# Nanobody substitutions against a SpoIIAA-like protein

The target is a SpoIIAA-like protein from an unclassified Syntrophorhabdus.

Target sequence, possibly a single domain: MGVILQQEEDNVRVLRVEGILRKSEFDAVIKPEAEQWGPQTRVRLLVLAEGFQGWERSEEWGDISFILKYGDRIDRIAIVADQKWETELLIFAAAGLRRAPVKFFPLRQIGSARAWLREKG

Starting nanobody, numbered sequentially along the chain: QVQLVESGGGLVRTGGSLRLSCAASGSTLSNYIVKWYRQAPGLQREWIATISSDGSASYASSVEGRFTGSRENEETVYLYLNNLEPEDTAVYYCEVIEVNTFDQYWGQGTQVTVSS

Modelled complex:
């Protein structure tokens, strides 16, 4: 089980999460990607968390330093997951962001999530 | 370390109501997301409700309109069960998730039995 990040057209990054999300695996995927972002980079993040089963127990999840540094490069976050995780995933994704909207979509609405990420503005 | 106690379960007839509570010993729940689950014998645990730290709530479709979660004080989160049916018979659990660390804690459960 793991975390995978893929690039798509239109500056979209797809983060796929399966099983228990571990801090080390999340950081190993996210930090190298974010470190390549220049000051003018703008990305839109699609989080596909169909198989998500929660977070590993770790005090390190309280460290949001990377999102505080790079969060301004993210224009939107769309989250596709089981409704039972909606509140937690919205809080997790929004931590440290100043203005990027974060929107949750049920599993059946992945097409709507992709359409929303491609909207102008 | 948070220790949770659910209470308020019991035996009730079809159409009846109960109020479940989830309380933390030694702490408040103001910085926690509170989730309710239930588990009938032989089945997997089912998510039924989430009550966010700001008091907003969401529900599984199986209970929406019948169950209501609320934060009435900083120590206790309630789940009101209305119009109960025999299919609602289960052990009900609360889980809490600290909003800054995502530390998770579970209660031991409270039995709800709905008779026809």

All structures and binding effects described here come from prediction, not measurement.

## T50K and F102L

How do T50K in the binder's CDR2 and F102L in CDR3 affect binding?

Prediction: They weaken it greatly. In the starting design, T50 rests against target T87, and F102 against target W55 and F92. The variant has no reliable placement on the target. Lysine may crowd T87, or leucine may fit the aromatic patch poorly. The starting sequence remains the working design.

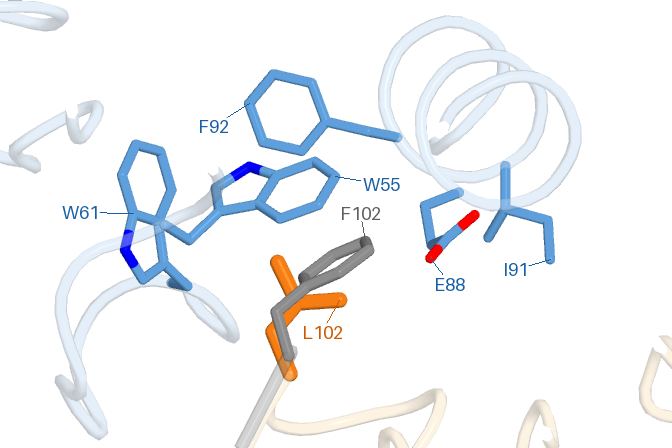
F102L on the earlier design's pose, with the old side chain gray, the new one orange, and target W55, W61 and F92 blue. Dashes in these pictures mark polar contacts in a single prediction; the description keeps to bonds found in a majority of the models.

## S58N and D103I

What follows from S58N in CDR2 and D103I in CDR3?

Prediction: The calculation favors the pair, and both carry forward. Binder S58 only grazes target T87, whereas the longer N58 hydrogen-bonds to helix residues E86 and T87. I103 lies against target R57, which D103 only brushes. Binder T101 also gains contact with target S58 and E59, including a backbone hydrogen bond to S58. Either substitution could supply the benefit.

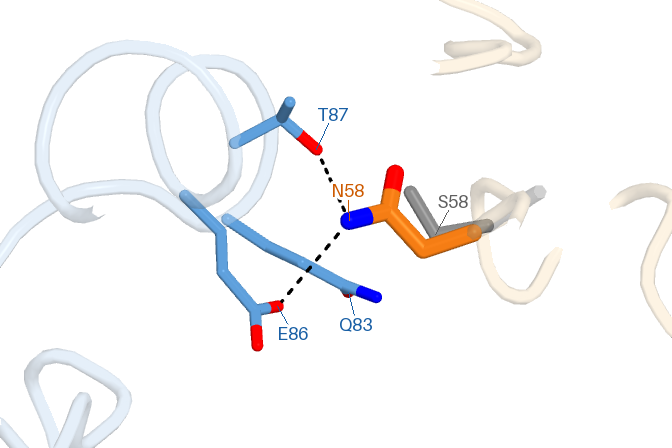
S58N with target Q83, E86 and T87.

## N58Q and T101L

How does the working design respond to N58Q and, in CDR3, T101L?

Prediction: Affinity decreases. Q58 keeps the hydrogen bond to target E86 but loses T87, suggesting that the longer amide fits less well. L101 retains target E59 but gives up S58. Binder Y105 gains a hydrogen bond to target R57, while binder Y59 loses its bond to Q83 and F102 its contact with W61.

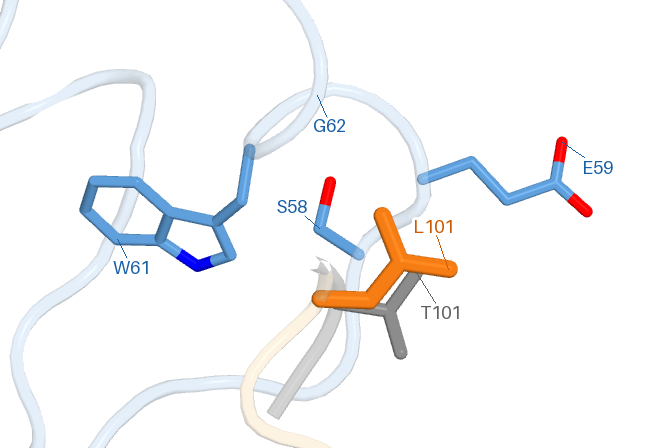
T101L with target S58, E59 and W61.

## N58D and Q104P

What happens with N58D and, in CDR3, Q104P?

Prediction: Binding weakens sharply. D58 hydrogen-bonds to target Q83 instead of E86 and T87, and its negative charge near E86 is plausibly repulsive. P104 improves on glutamine's faint contact with target R57, settling against it with a backbone hydrogen bond, but binder T101 loses its backbone bond to target S58.

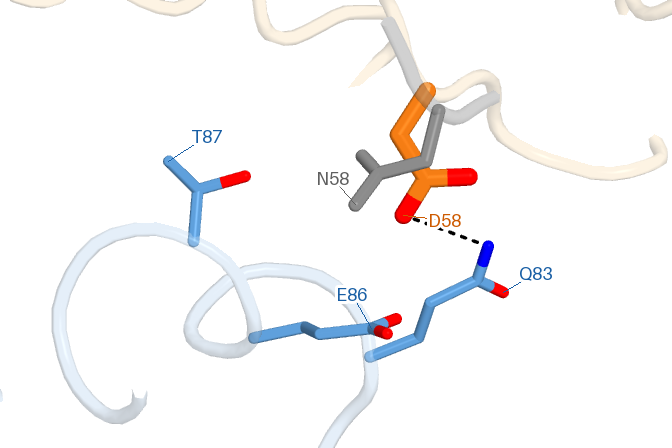
N58D with target Q83, E86 and T87.

## T50V and F102Y

What is the effect of T50V with F102Y?

Prediction: The pair is strongly disfavored, and the complex cannot be modelled with confidence. Valine removes a hydroxyl beside target T87, while tyrosine adds one where F102 meets target W55, W61 and F92. Either shift in polarity could matter, despite the similar shapes.

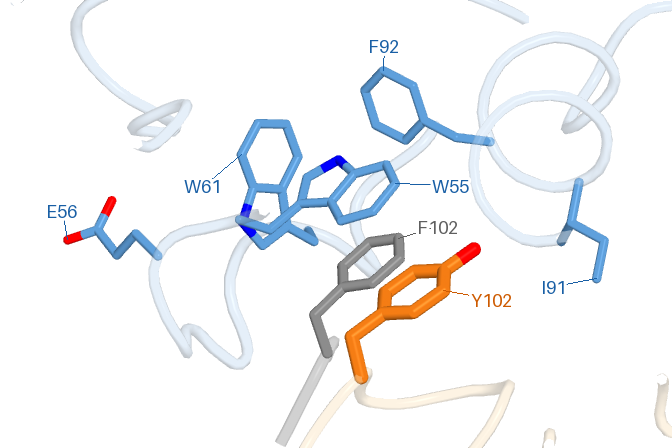
F102Y on the earlier design's pose, with target W55, W61 and F92.

## F102L and I103L

How do leucines at neighboring CDR3 positions, F102L and I103L, fare?

Prediction: Affinity falls steeply, with no dependable binding mode. F102L removes the flat ring from the target's aromatic patch, and I103L changes the branching against target R57. Both positions stay hydrophobic, so shape probably matters here.

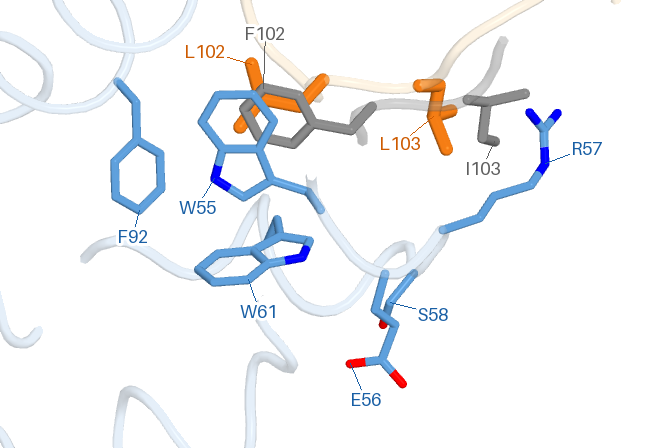
F102L and I103L with target W55, R57, W61 and F92.

## S52L and Y59D

What do S52L and Y59D, both in CDR2, do to binding?

Prediction: They weaken it greatly and leave the pose uncertain. Binder S52 lightly touches target T87 and I91, where leucine may lack room. Binder Y59 bonds to target Q83 through its backbone, which aspartate also has, so that contact alone does not explain the loss.

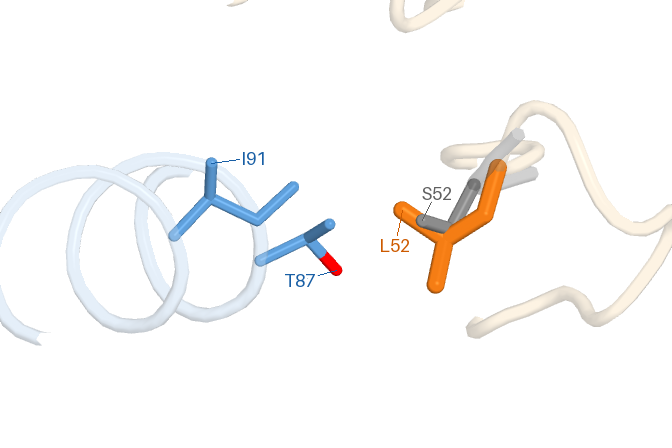
S52L with target T87 and I91.

## N58Y and Q104W

How does the calculation treat the aromatic substitutions N58Y and Q104W?

Prediction: It strongly disfavors them and finds no convincing complex. Tyrosine replaces the compact amide that bonds to target E86 and T87, while tryptophan replaces a glutamine at the edge of target R57. Either ring may be too bulky.

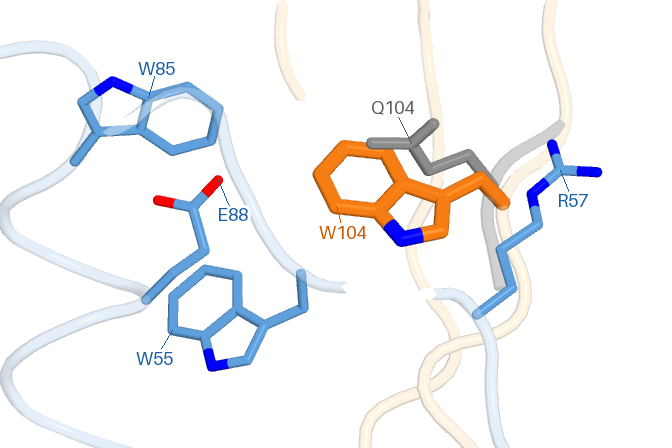
Q104W on the earlier design's pose, with target W55, R57 and W85.

## I33N and S52M

What results from I33N in CDR1 together with S52M?

Prediction: Affinity decreases greatly, and the binder's placement is unresolved. Binder I33 lies against target E88 and I91, a contact that polar asparagine probably makes less well. Methionine, like leucine earlier, may overfill position 52.

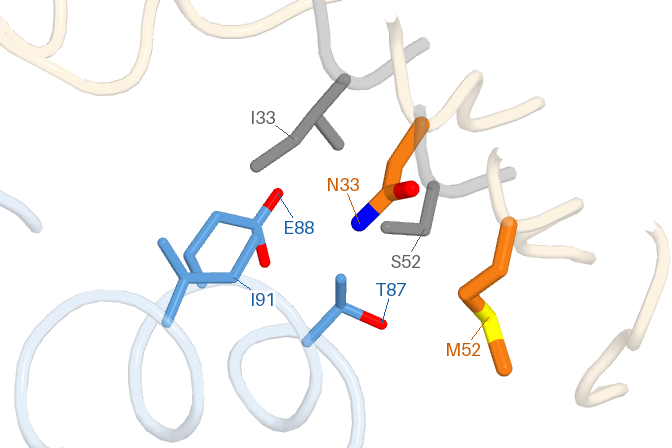
I33N and S52M with target T87, E88 and I91.

## T50S and S52L

What happens when CDR2 carries T50S and S52L?

Prediction: Binding is much weaker, with no trustworthy pose. Serine lacks the threonine methyl group that may help T50 fit against target T87, and leucine again adds bulk near T87 and I91. Their effects cannot be separated.

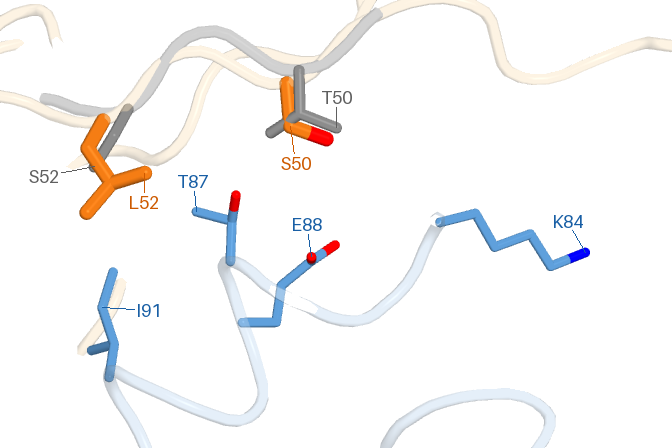
T50S and S52L with target T87, E88 and I91.

## I97Q and Q104L

How do I97Q and Q104L in CDR3 compare with the working design?

Prediction: They are heavily disfavored, and no reliable complex emerges. Binder I97 only skims target E88, and Q104 only skims R57. Such light contacts do not explain so large a loss.

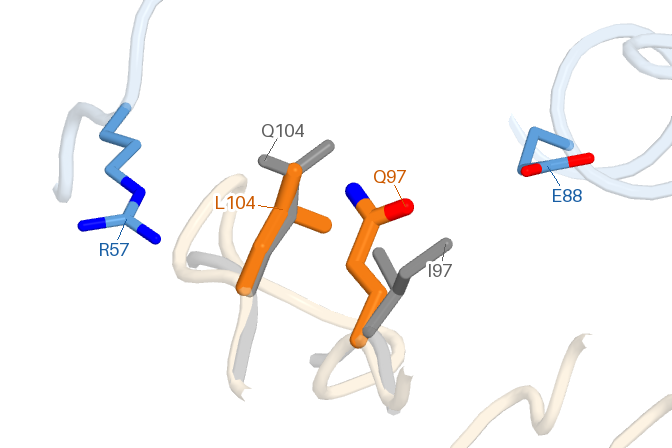
I97Q and Q104L on the earlier design's pose, with target R57 and E88.

## I97V and E98F

What is the effect of I97V and E98F in CDR3?

Prediction: Affinity increases, and this variant becomes the working design. V97 gives up isoleucine's faint contact with target E88, and neither E98 nor F98 touches the target consistently. Contacts do not explain the gain, which might come from loop shape or from having less negative charge near an acidic surface.

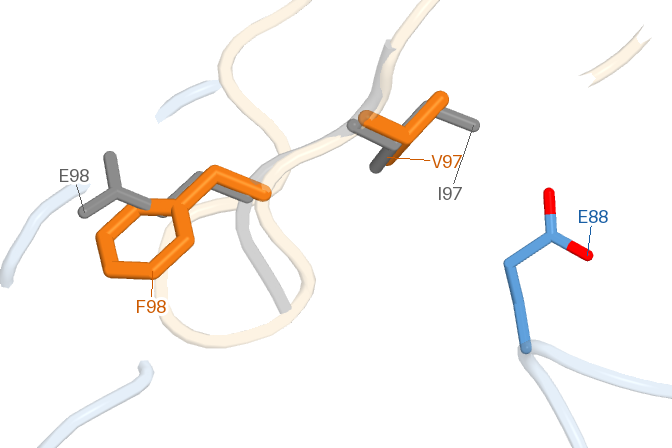
I97V and E98F with target E88.

## I33D and F102Y

How does binding change with I33D and F102Y?

Prediction: It weakens drastically, leaving the arrangement of the complex in doubt. Binder I33 rests against target T87 and E88, so aspartate there could be repelled by E88. Tyrosine again brings a hydroxyl to the target's aromatic patch, and either change may be responsible.

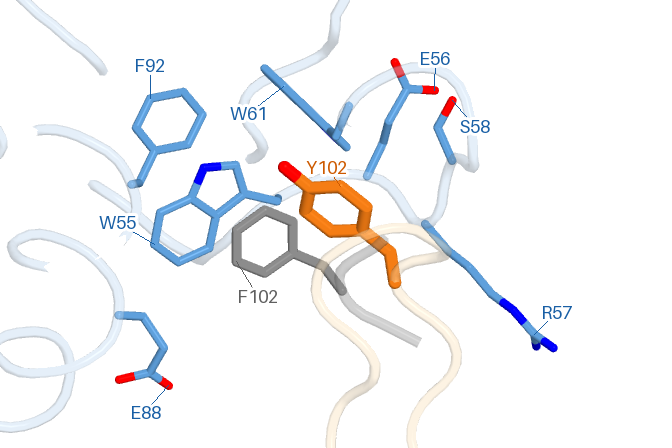
F102Y on the earlier design's pose, with target W55, W61 and F92.

## T50N and N58R

What follows from T50N and N58R in CDR2?

Prediction: The calculation disfavors the pair. N50 keeps threonine's contact with target T87 and adds hydrogen bonds to T87 and the K84 backbone. R58 trades asparagine's bond to T87 for a salt bridge with target E86. Binder T101 loses its backbone bond to target S58. The new polar contacts may not repay the cost of shedding water and immobilizing a long side chain.

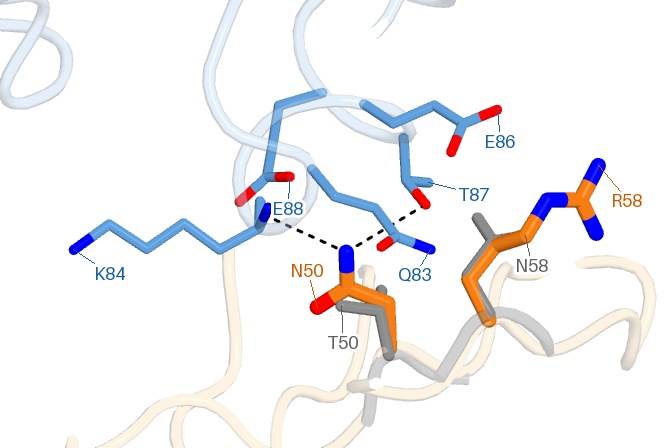
T50N and N58R with target K84, E86 and T87.

## T50V and F102L

How does T50V fare when paired with F102L?

Prediction: Affinity drops sharply, and the model settles on no credible pose. The hydroxyl beside target T87 and the ring against W55, W61 and F92 both go. Every variant with F102L so far fares badly, which implicates the ring, although it is never changed alone.

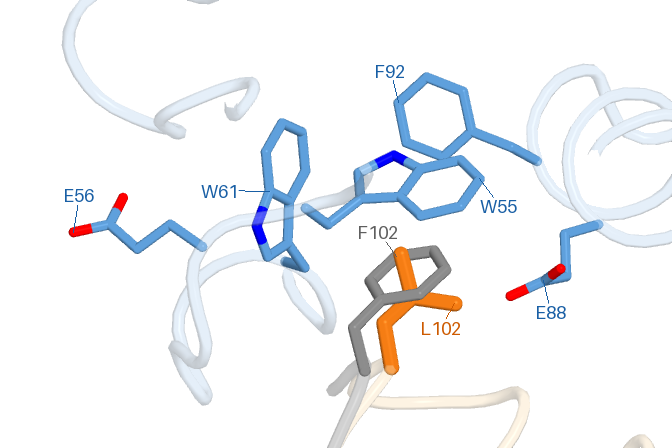
F102L with target W55, W61 and F92.

## A57T and N100Y

What do A57T in CDR2 and N100Y in CDR3 do?

Prediction: They strengthen binding and join the working design. Binder position 57 makes no lasting target contact before or after, and Y100, like N100, only brushes target W61 and G62.

The gain may be indirect. Binder F102 exchanges target W61 for I91, and the Q104 backbone hydrogen-bonds to target R57. On the other hand, binder V99 loses I91, T101 loses its backbone bond to target S58, and binder E95 approaches the like-charged target E88.

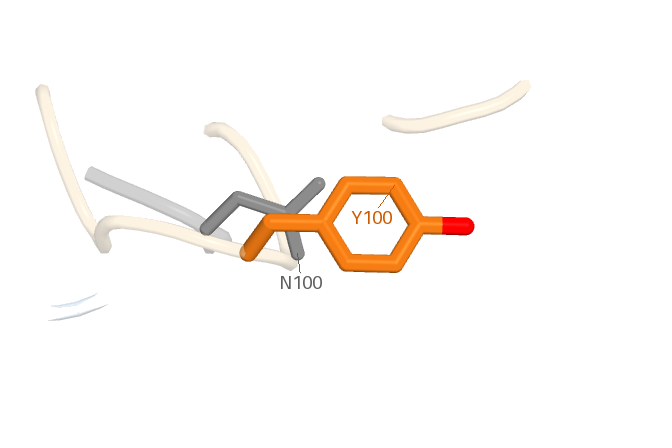
N100Y, with no target residue close enough to be drawn.

## N58T and F102N

How does the design respond to N58T and F102N?

Prediction: Binding weakens greatly, with no well-defined complex. Threonine may be too short to reproduce N58's hydrogen bond to target E86. Small, polar asparagine is probably a poor replacement for F102 against target W55, E88, I91 and F92.

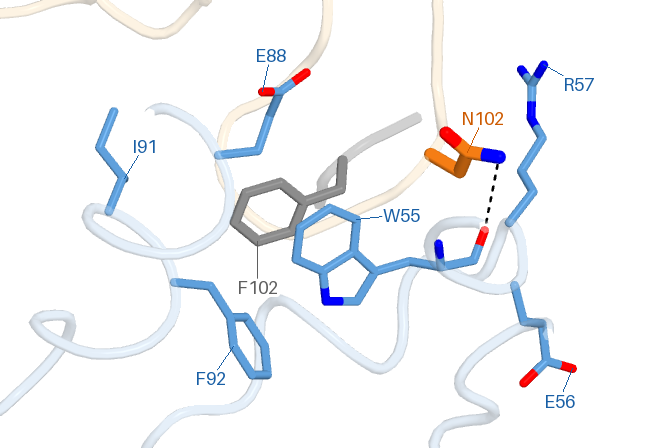
F102N with target W55, E88, I91 and F92.

## N58S and Y100N

What happens when N58S and Y100N restore the starting residues at these positions?

Prediction: Affinity decreases, so the working design stays. Binder S58 loses the hydrogen bond to target E86, perhaps for lack of reach. N100, like Y100, touches the target only lightly. Binder F102 loses target E88 and I91, while V99 regains I91 and binder E95 moves away from E88. T101 recovers its backbone bond to target S58, so that bond evidently does not guarantee a better prediction.

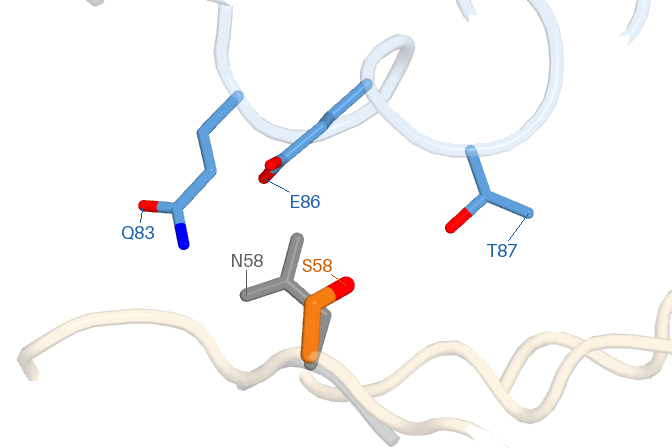
N58S with target Q83, E86 and T87.

## The resulting design

The best design carries A57T, S58N, I97V, E98F, N100Y and D103I. It is predicted to bind far more strongly than the starting nanobody, and its interface is modelled with confidence.

Final sequence: QVQLVESGGGLVRTGGSLRLSCAASGSTLSNYIVKWYRQAPGLQREWIATISSDGSTNYASSVEGRFTGSRENEETVYLYLNNLEPEDTAVYYCEVVFVYTFIQYWGQGTQVTVSS

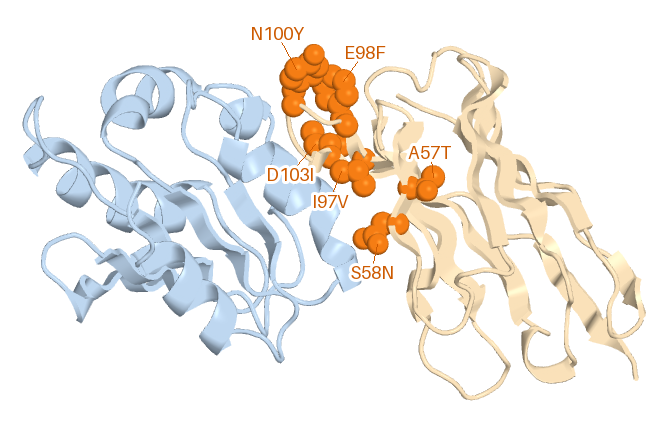
The final complex, with the target pale blue, the binder pale orange, and side chains that differ from the start as orange spheres.

## What the predictions favor

Because substitutions come in pairs, preferences at single positions are inferences.

Along the target helix containing Q83 to F92, the predictions favor hydrophobic I33 against T87, E88 and I91, with compact T50 and S52 nearby. Asparagine at binder position 58 appears to offer the reach and neutral amide suited to target E86. Binder K35 forms a salt bridge with E88 and bonds to the K84 backbone, while framework W47 covers Q83 and K84. Neither K35 nor W47 is tested by substitution.

In CDR3, the predictions favor phenylalanine at 102 against target W55, I91 and F92. T101 meets target E59, and I103 and the Q104 backbone engage target R57. The pairs V97 with F98 and T57 with Y100 are favored despite little direct contact.

The calculations argue against replacing F102, enlarging position 52, making position 33 polar, or placing acidic side chains beside target E86 and E88, although binder E95 is tolerated there. Extra hydrogen bonds or salt bridges alone do not ensure higher predicted affinity.